# Mutations in a nanobody designed against an acyl-CoA-binding protein

The target was an acyl-CoA-binding protein from a Deltaproteobacteria bacterium.

Target sequence: MVLNDDFKSAAERVTQLPKRPPNDILLQLYALFKQSTVGDVTGDRPGFADFEGRAKFDAWNKLQGKSADEAKQEYISLVEKLEQDAAG

Starting nanobody, numbered sequentially along the chain: QVQLVETGGGLVQPGGSLKLSCAASGSTVLILSMGWYRQAPGKQRELVATMFDDKPLISEDSVKGRFTISRDNAKNTVYLQMNSLKPEDTAVYYCNARDYPGDDPNYWGQGTQVTVSS

Modelled complex:
Amino acid sequence: MVLNDDFKSAAERVTQLPKRPPNDILLQLYALFKQSTVGDVTGDRPGFADFEGRAKFDAWNKLQGKSADEAKQEYISLVEKLEQDAAG
Amino acid sequence: QVQLVETGGGLVQPGGSLKLSCAASGSTVLILSMGWYRQAPGKQRELVATMFDDKPLISEDSVKGRFTISRDNAKNTVYLQMNSLKPEDTAVYYCNARDYPGDDPNYWGQGTQVTVSS
């Protein structure tokens, strides 16, 4: 499927960005990747002191119900935007 | 890939201080968090501290108030300041780093020995 190839390509290219995106953008990339490959988040929100785990859970949970195809398209679009921003 | 190099371990008397450093090199652009684990002889590796963005997590009550984690994103380096060291802190300290698709630590250093003894 062309979408799946484009998704794999975007996942490879994002590792080659010239500078680190802000953490909220990295969390968005994480969440879209998990929604694309695993689907909806399951389990309980991590405990209060686990800031990273809670941030990952919350970002992924916002995507609950989003289809794998929609998540892949949004992932691809976000990577393309980051590439455009790095070029400009 | 990512390589992690720890420095700053050594032998110190009880009550002393050490500052550990871990420098990341390679494909560091996607590193989401960096942190420290430790493993004492005969025990399992345990989380000591992690830095996510500018938010530190110190995992054990026994080290709260004594250990501080900090990060220099420009140098891709994380530090562990260890004060008021006790013999119970004796362990190999391992740096770890996680990138954005991982749920577990993805990269490990070789470790640096910290020994607290008279």

All structures and binding outcomes described here were predicted by computation, and none came from an experiment.

1. Asparagine in place of Leu30 and alanine in place of Leu32 gave a predicted loss of affinity. These CDR1 leucines had rested against the target, Leu30 on Val14 and Thr15, and Leu32 on Leu26 and Lys56. The mutant had no reliable binding pose, so its contacts could not be examined, and the starting design was retained.

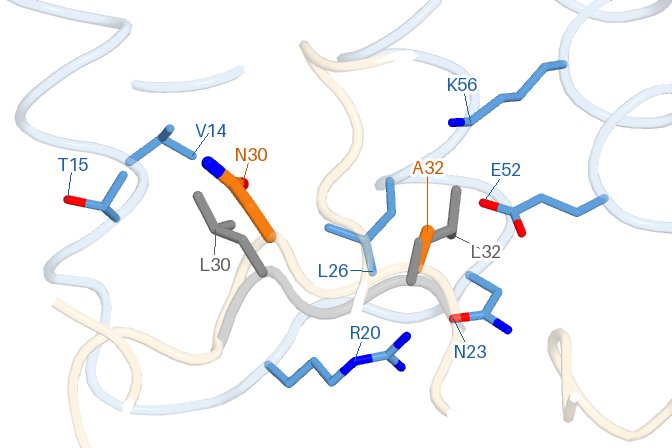
Asn30 and Ala32 near target Val14, Thr15 and Leu26, with old side chains gray, new ones orange and target residues blue. Throughout, dashed lines are the polar contacts of just the one model drawn; a bond that most other predictions lack is treated as absent in the text.

2. With asparagine in place of Leu30, arginine in place of Lys55 and leucine in place of Tyr100, the nanobody was predicted to bind worse than the starting design. Lys55 had touched target Phe51, while Tyr100 in CDR3 had lain against target Val14, Leu29, Tyr30 and Tyr75, hydrogen-bonding to the last. Leucine lacks the hydroxyl and broad ring of tyrosine, which may have mattered, but no dependable complex emerged.

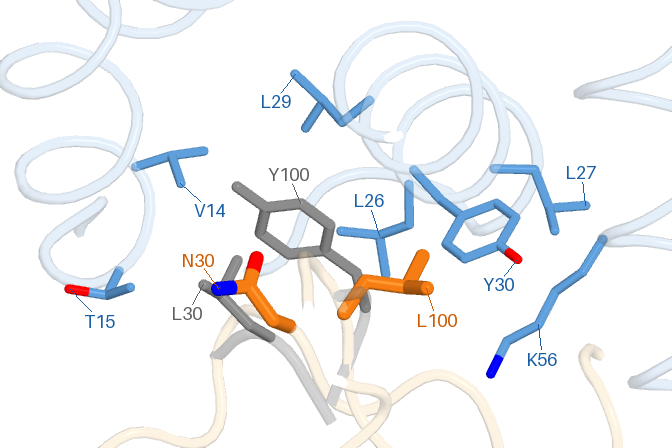
Leu100 and Asn30 with target Val14, Thr15, Leu29 and Tyr30.

3. Our calculations indicated that isoleucine in place of Ser33, histidine in place of Phe52, threonine in place of Asp53 and glutamate in place of Asp103 together disfavored complex formation. Ser33 had hydrogen-bonded to target Glu52, which an isoleucine side chain cannot do, and Phe52 in CDR2 had covered target Leu27, Phe51, Glu52 and Ala55, a largely nonpolar patch probably less suited to histidine. The mutant's position remained uncertain.

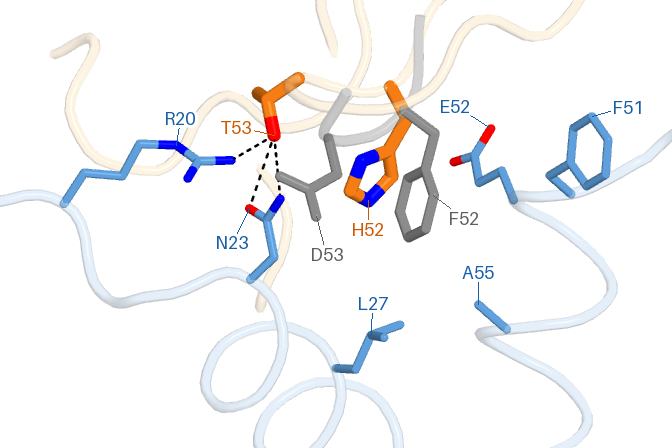
His52 and Thr53 with target Asn23, Leu27, Phe51 and Ala55.

4. The mutant with glutamate in place of Leu32, tryptophan in place of both Pro56 and Leu57, and leucine in place of Tyr100 was expected to bind less avidly than the starting design. It could not be placed with confidence. Plausible costs included a charge beside target Leu26, the loss of the tyrosine, and bulky rings where CDR2 had grazed target Phe51 and rested on Ala49.

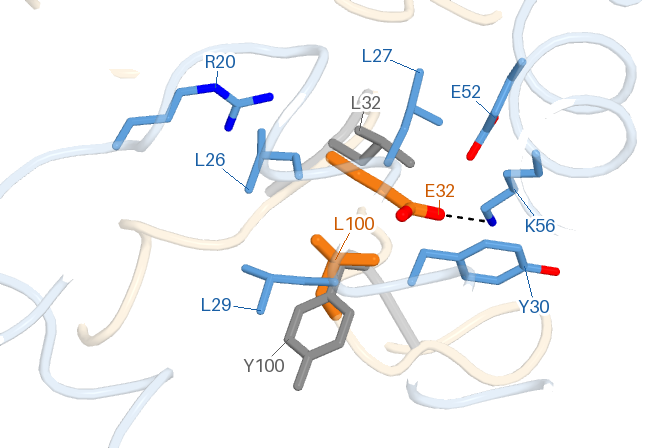
Leu100 and Glu32 with target Leu26, Tyr30, Glu52 and Lys56.

5. Per the model, aspartate in place of Ile31, arginine in place of Phe52 and glutamine in place of Gly102 probably impaired recognition. Ile31 had bonded to target Arg20 through its backbone, and Gly102 had only skimmed the target. Putting a charge on the patch covered by Phe52 was a likely penalty, though there was no trustworthy pose to confirm it.

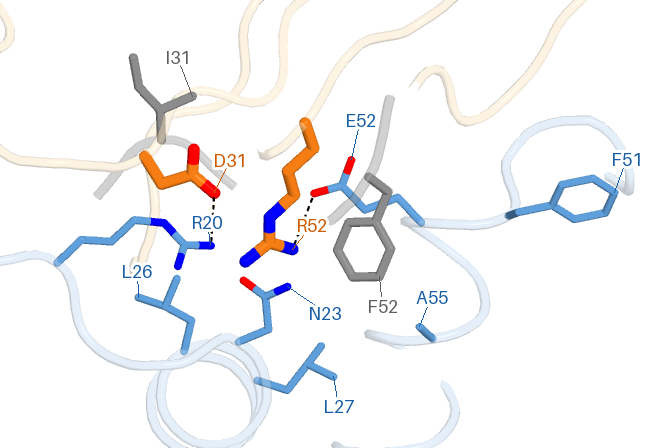
Arg52 and Asp31 with target Arg20, Leu27, Phe51 and Ala55.

6. Tyrosine in place of Val29, tryptophan in place of Leu32 and lysine in place of Phe52 lowered predicted affinity. Val29 had nestled against target Thr15, Leu17, Lys19 and Arg20. Large rings may have crowded CDR1, and lysine removed the aromatic contact in CDR2. No clear binding mode was found, and the starting design remained the best so far.

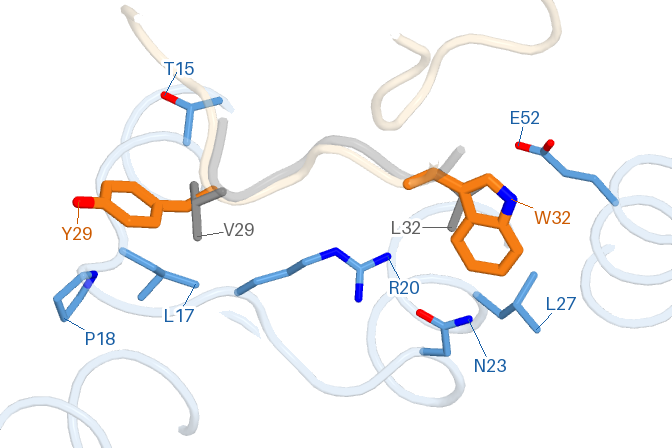
Tyr29 and Trp32 with target Thr15, Leu17, Arg20 and Asn23.

7. With lysine in place of Ser27, arginine in place of Gly102, and glycine in place of both Pro101 and Asp103, the mutant was predicted to bind far better than the starting design. The pose shifted. Pro101's contact with target Phe33 and Asp103's salt bridge to target Lys34 disappeared, but the Gly101 backbone bonded to target Tyr75, and Arg102 lay across target Ala11, Thr15 and Phe33, pairing with Glu12. The flexible glycines may have let the arginine reach this surface. Tyr100 left target Val14 and Leu29 and now sat among Leu26, Leu27, Tyr30, Glu52 and Lys56, whereas Lys27 made only glancing contact. All four mutations were carried forward.

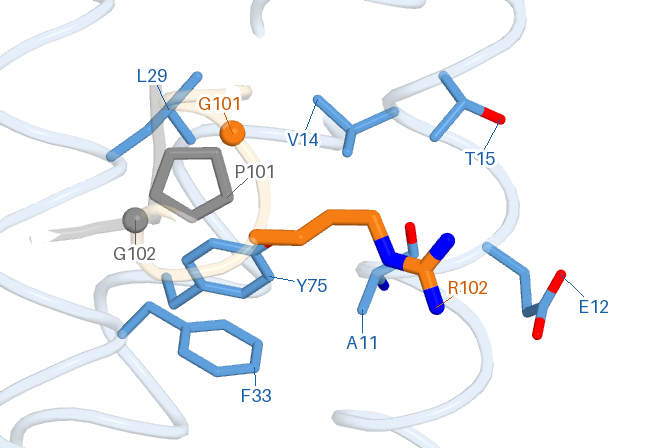
Arg102 and Gly101 with target Ala11, Glu12, Phe33 and Tyr75, the old binder superimposed on the new pose.

8. Our calculations indicated that leucine in place of Tyr100, glutamate in place of Asp104 and aspartate in place of Asn106 disfavored the complex relative to mutant 7. Leu100 kept most of the packing but lost the hydrogen bonds to target Glu52 and the Tyr30 backbone, a plausible cause. Glu104 preserved the salt bridge to target Lys56 while approaching the like charge of Glu52. Position 106 made no lasting contact in either form.

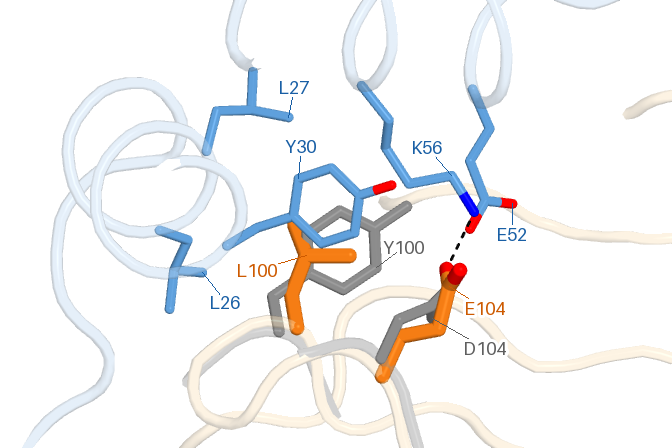
Leu100 and Glu104 with target Tyr30, Glu52 and Lys56.

9. The mutant with glutamine in place of Leu30, asparagine in place of Leu32 and lysine in place of Ser33 was expected to bind much less avidly than the best design so far. Gln30 kept target Thr15 but lost Val14, Pro21 and Leu26. Asn32 hydrogen-bonded to target Asn23, and Lys33 paired with target Glu52. However, the salt bridges from binder Arg98 to that glutamate and from binder Asp53 to target Arg20 vanished, so the lysine may merely have displaced an existing partner.

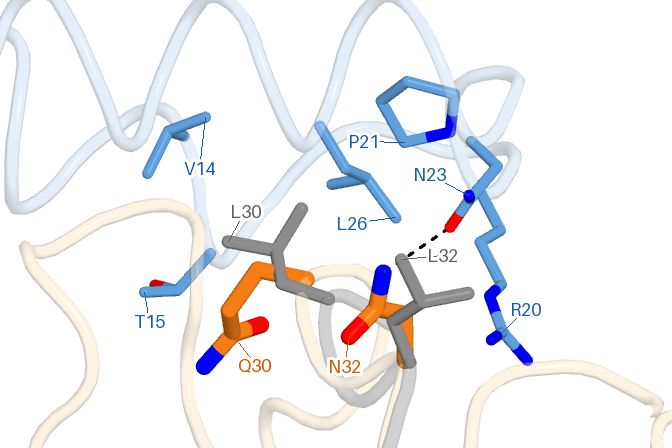
Gln30 and Asn32 with target Val14, Thr15, Asn23 and Leu26.

10. Per the model, isoleucine in place of Leu30, leucine in place of Ile31, serine in place of Asp53 and aspartate in place of Leu57 probably weakened recognition. Leu31 kept the backbone bond to target Arg20, but the other mutations each gave something up. The branched Ile30 no longer reached target Pro21 or Leu26, Ser53 still bonded to target Asn23 but could not form the Arg20 salt bridge, and Asp57 lost contact with target Asp50, perhaps through repulsion.

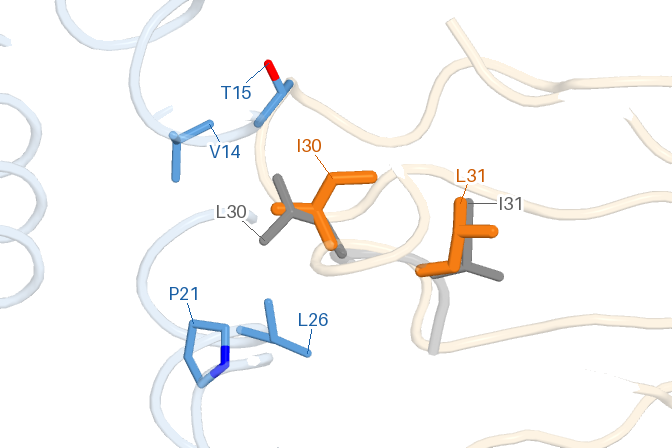
Ile30 and Leu31 with target Val14, Thr15, Pro21 and Leu26.

11. Tryptophan in place of Val29, lysine in place of Phe52 and aspartate in place of Gly103 gave a large predicted loss of affinity, with no credible pose. As in mutant 6, a large ring replaced the compact valine and a charge replaced the phenylalanine lying on target Phe51 and Ala55. Restoring Asp103 may also have hindered the rearranged CDR3. Mutant 7 remained the best design so far.

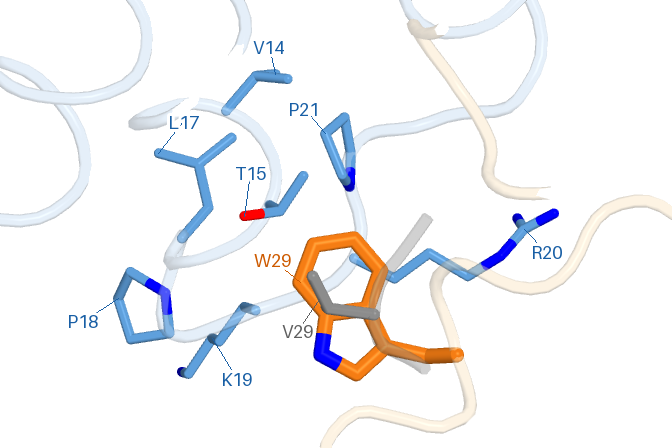
Trp29 with target Thr15, Leu17, Lys19 and Arg20.

12. With asparagine in place of Leu30 and arginine in place of Lys55, the mutant was predicted to bind better than the best design so far. Asn30 gave up some nonpolar packing but stayed on target Leu26 and hydrogen-bonded to the backbone of target Val14, a bond that the longer glutamine had not made. Arg55 rested on target Phe51, as lysine had, and binder Val29 regained target Leu17. Both mutations were kept. They had also appeared in mutant 2, but alongside Leu100 and before CDR3 was remodelled.

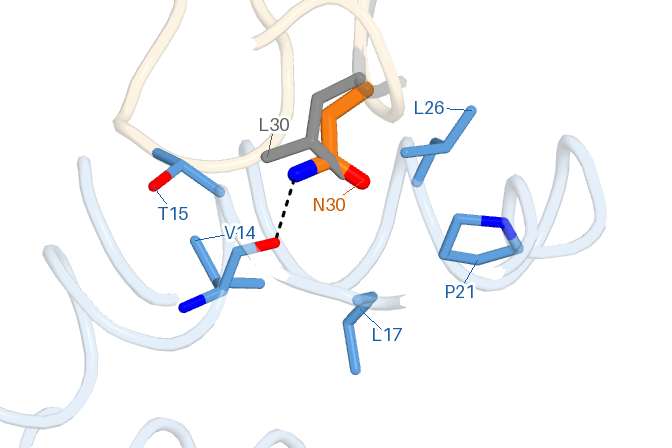
Asn30 with target Val14, Thr15, Pro21 and Leu26.

13. Our calculations indicated that serine in place of Val29, tyrosine in place of Arg55 and tryptophan in place of Asp104 strongly disfavored complex formation relative to mutant 12. The nanobody adopted a different pose. Ser29 lost steady contact, and Tyr55 moved from target Phe51 to Lys8, Phe33 and Thr37. Trp104, having left target Tyr30 and the Lys56 salt bridge, occupied the Leu17 to Pro21 loop where Val29 had been. The new aromatic contacts apparently did not compensate for those lost.

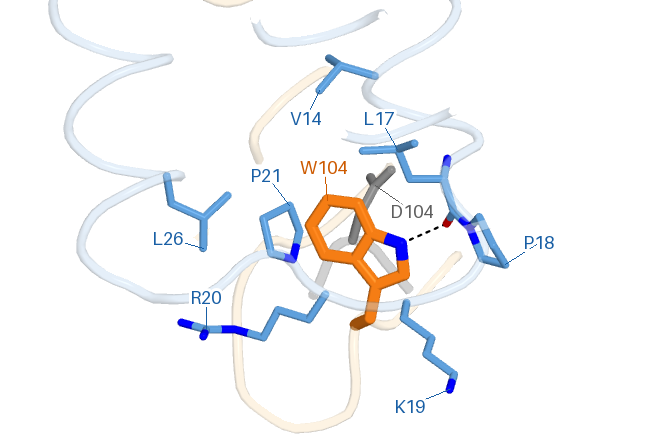
Trp104 with target Leu17, Lys19, Arg20 and Pro21, the old binder superimposed on the new pose.

14. The mutant with alanine in place of Val29, valine in place of Asn30 and leucine in place of Tyr100 was expected to bind much less avidly than the best design so far. Ala29 fell short of target Lys19 and Arg20, Val30 touched target Val14 without the hydrogen bond, and Leu100 again lost the bonds to target Tyr30 and Glu52. Nonpolar packing alone seemed a poor substitute for these directed interactions.

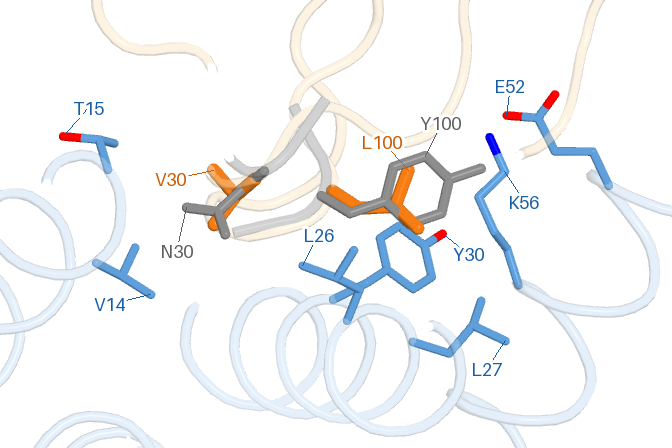
Leu100 and Val30 with target Val14, Leu26, Tyr30 and Glu52.

15. Per the model, alanine in place of Leu32, glutamate in place of Asp104 and valine in place of Pro105 probably enhanced recognition relative to mutant 12. The contacts did not readily explain why. Ala32 only brushed target Leu26, Glu104 kept the aspartate's interactions with target Tyr30 and Lys56, and position 105 stayed clear of the target. Binder Phe52 gained target Leu27, while binder Asp53 traded its polar bonds to target Arg20 and Asn23 for simple contact with Asn23. All three mutations were carried forward.

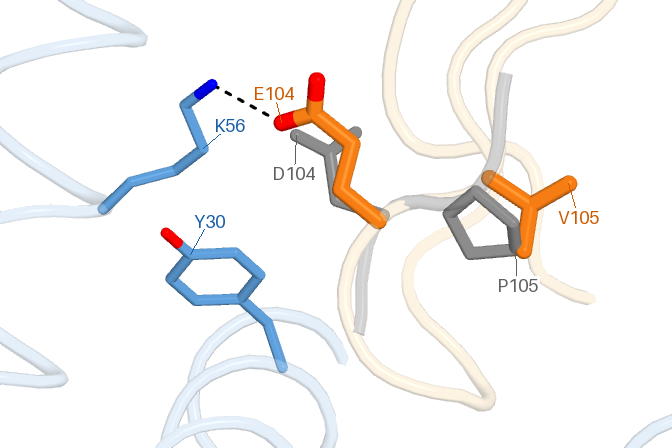
Glu104 and Val105 with target Tyr30 and Lys56.

16. Threonine in place of Lys27, leucine in place of Gly103 and arginine in place of Glu104 caused a large drop in predicted affinity from mutant 15, and no convincing pose was obtained. Lys27 had scarcely met the target. More probably, Arg104 turned the salt bridge with target Lys56 into a repulsion, or Leu103 crowded target Tyr30, Phe33 and Lys34.

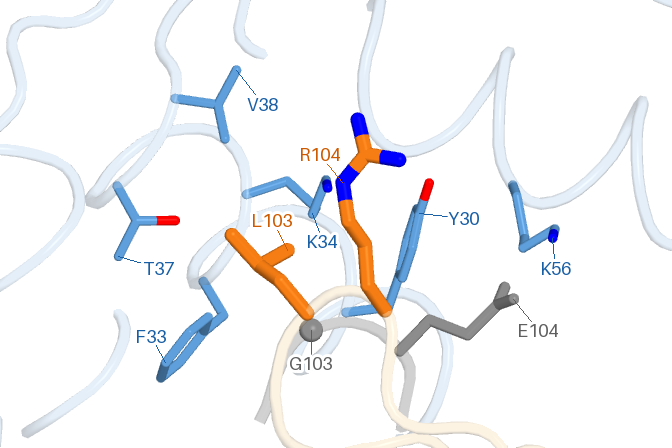
Arg104 and Leu103 with target Tyr30, Phe33, Lys34 and Lys56, the mutant superimposed on the earlier design's pose.

Mutant 15 was the best design overall, with a confidently modelled interface and far better predicted binding than the starting nanobody.

Final sequence: QVQLVETGGGLVQPGGSLKLSCAASGKTVNIASMGWYRQAPGKQRELVATMFDDRPLISEDSVKGRFTISRDNAKNTVYLQMNSLKPEDTAVYYCNARDYGRGEVNYWGQGTQVTVSS

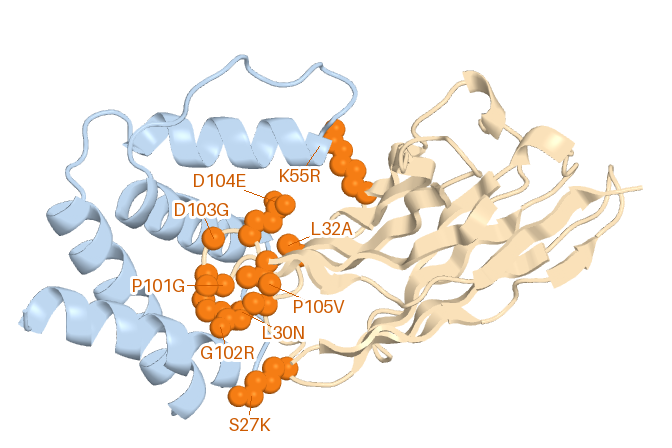
The final complex, with the target pale blue, the binder pale orange and side chains that differ from the start shown as orange spheres.

Because mutations were always made in groups, the preferences at single positions remain inferences. In CDR3, the predictions favored Tyr100 for both packing and hydrogen bonding around target Tyr30 and Glu52, glycines flanking an Arg102 that lay across target Ala11, Val14, Thr15 and Phe33, and an acidic residue at 104 facing target Lys56. In CDR1, they favored a compact Val29 against the target's Leu17 to Arg20 loop and Asn30 bonded to the backbone of target Val14, with alanine sufficient at 32. Binder Ser33 and Arg98 supplied polar partners for target Glu52. In CDR2, the favored residues were an aromatic Phe52 over target Leu27 and Ala55, and a long basic side chain at 55 resting on target Phe51.

The changes to avoid, on the same predictions, were larger or smaller residues at binder position 29, isoleucine or lysine at 33, polar or charged residues at 52, leucine at 100, replacement of Gly103 and loss of the negative charge at 104.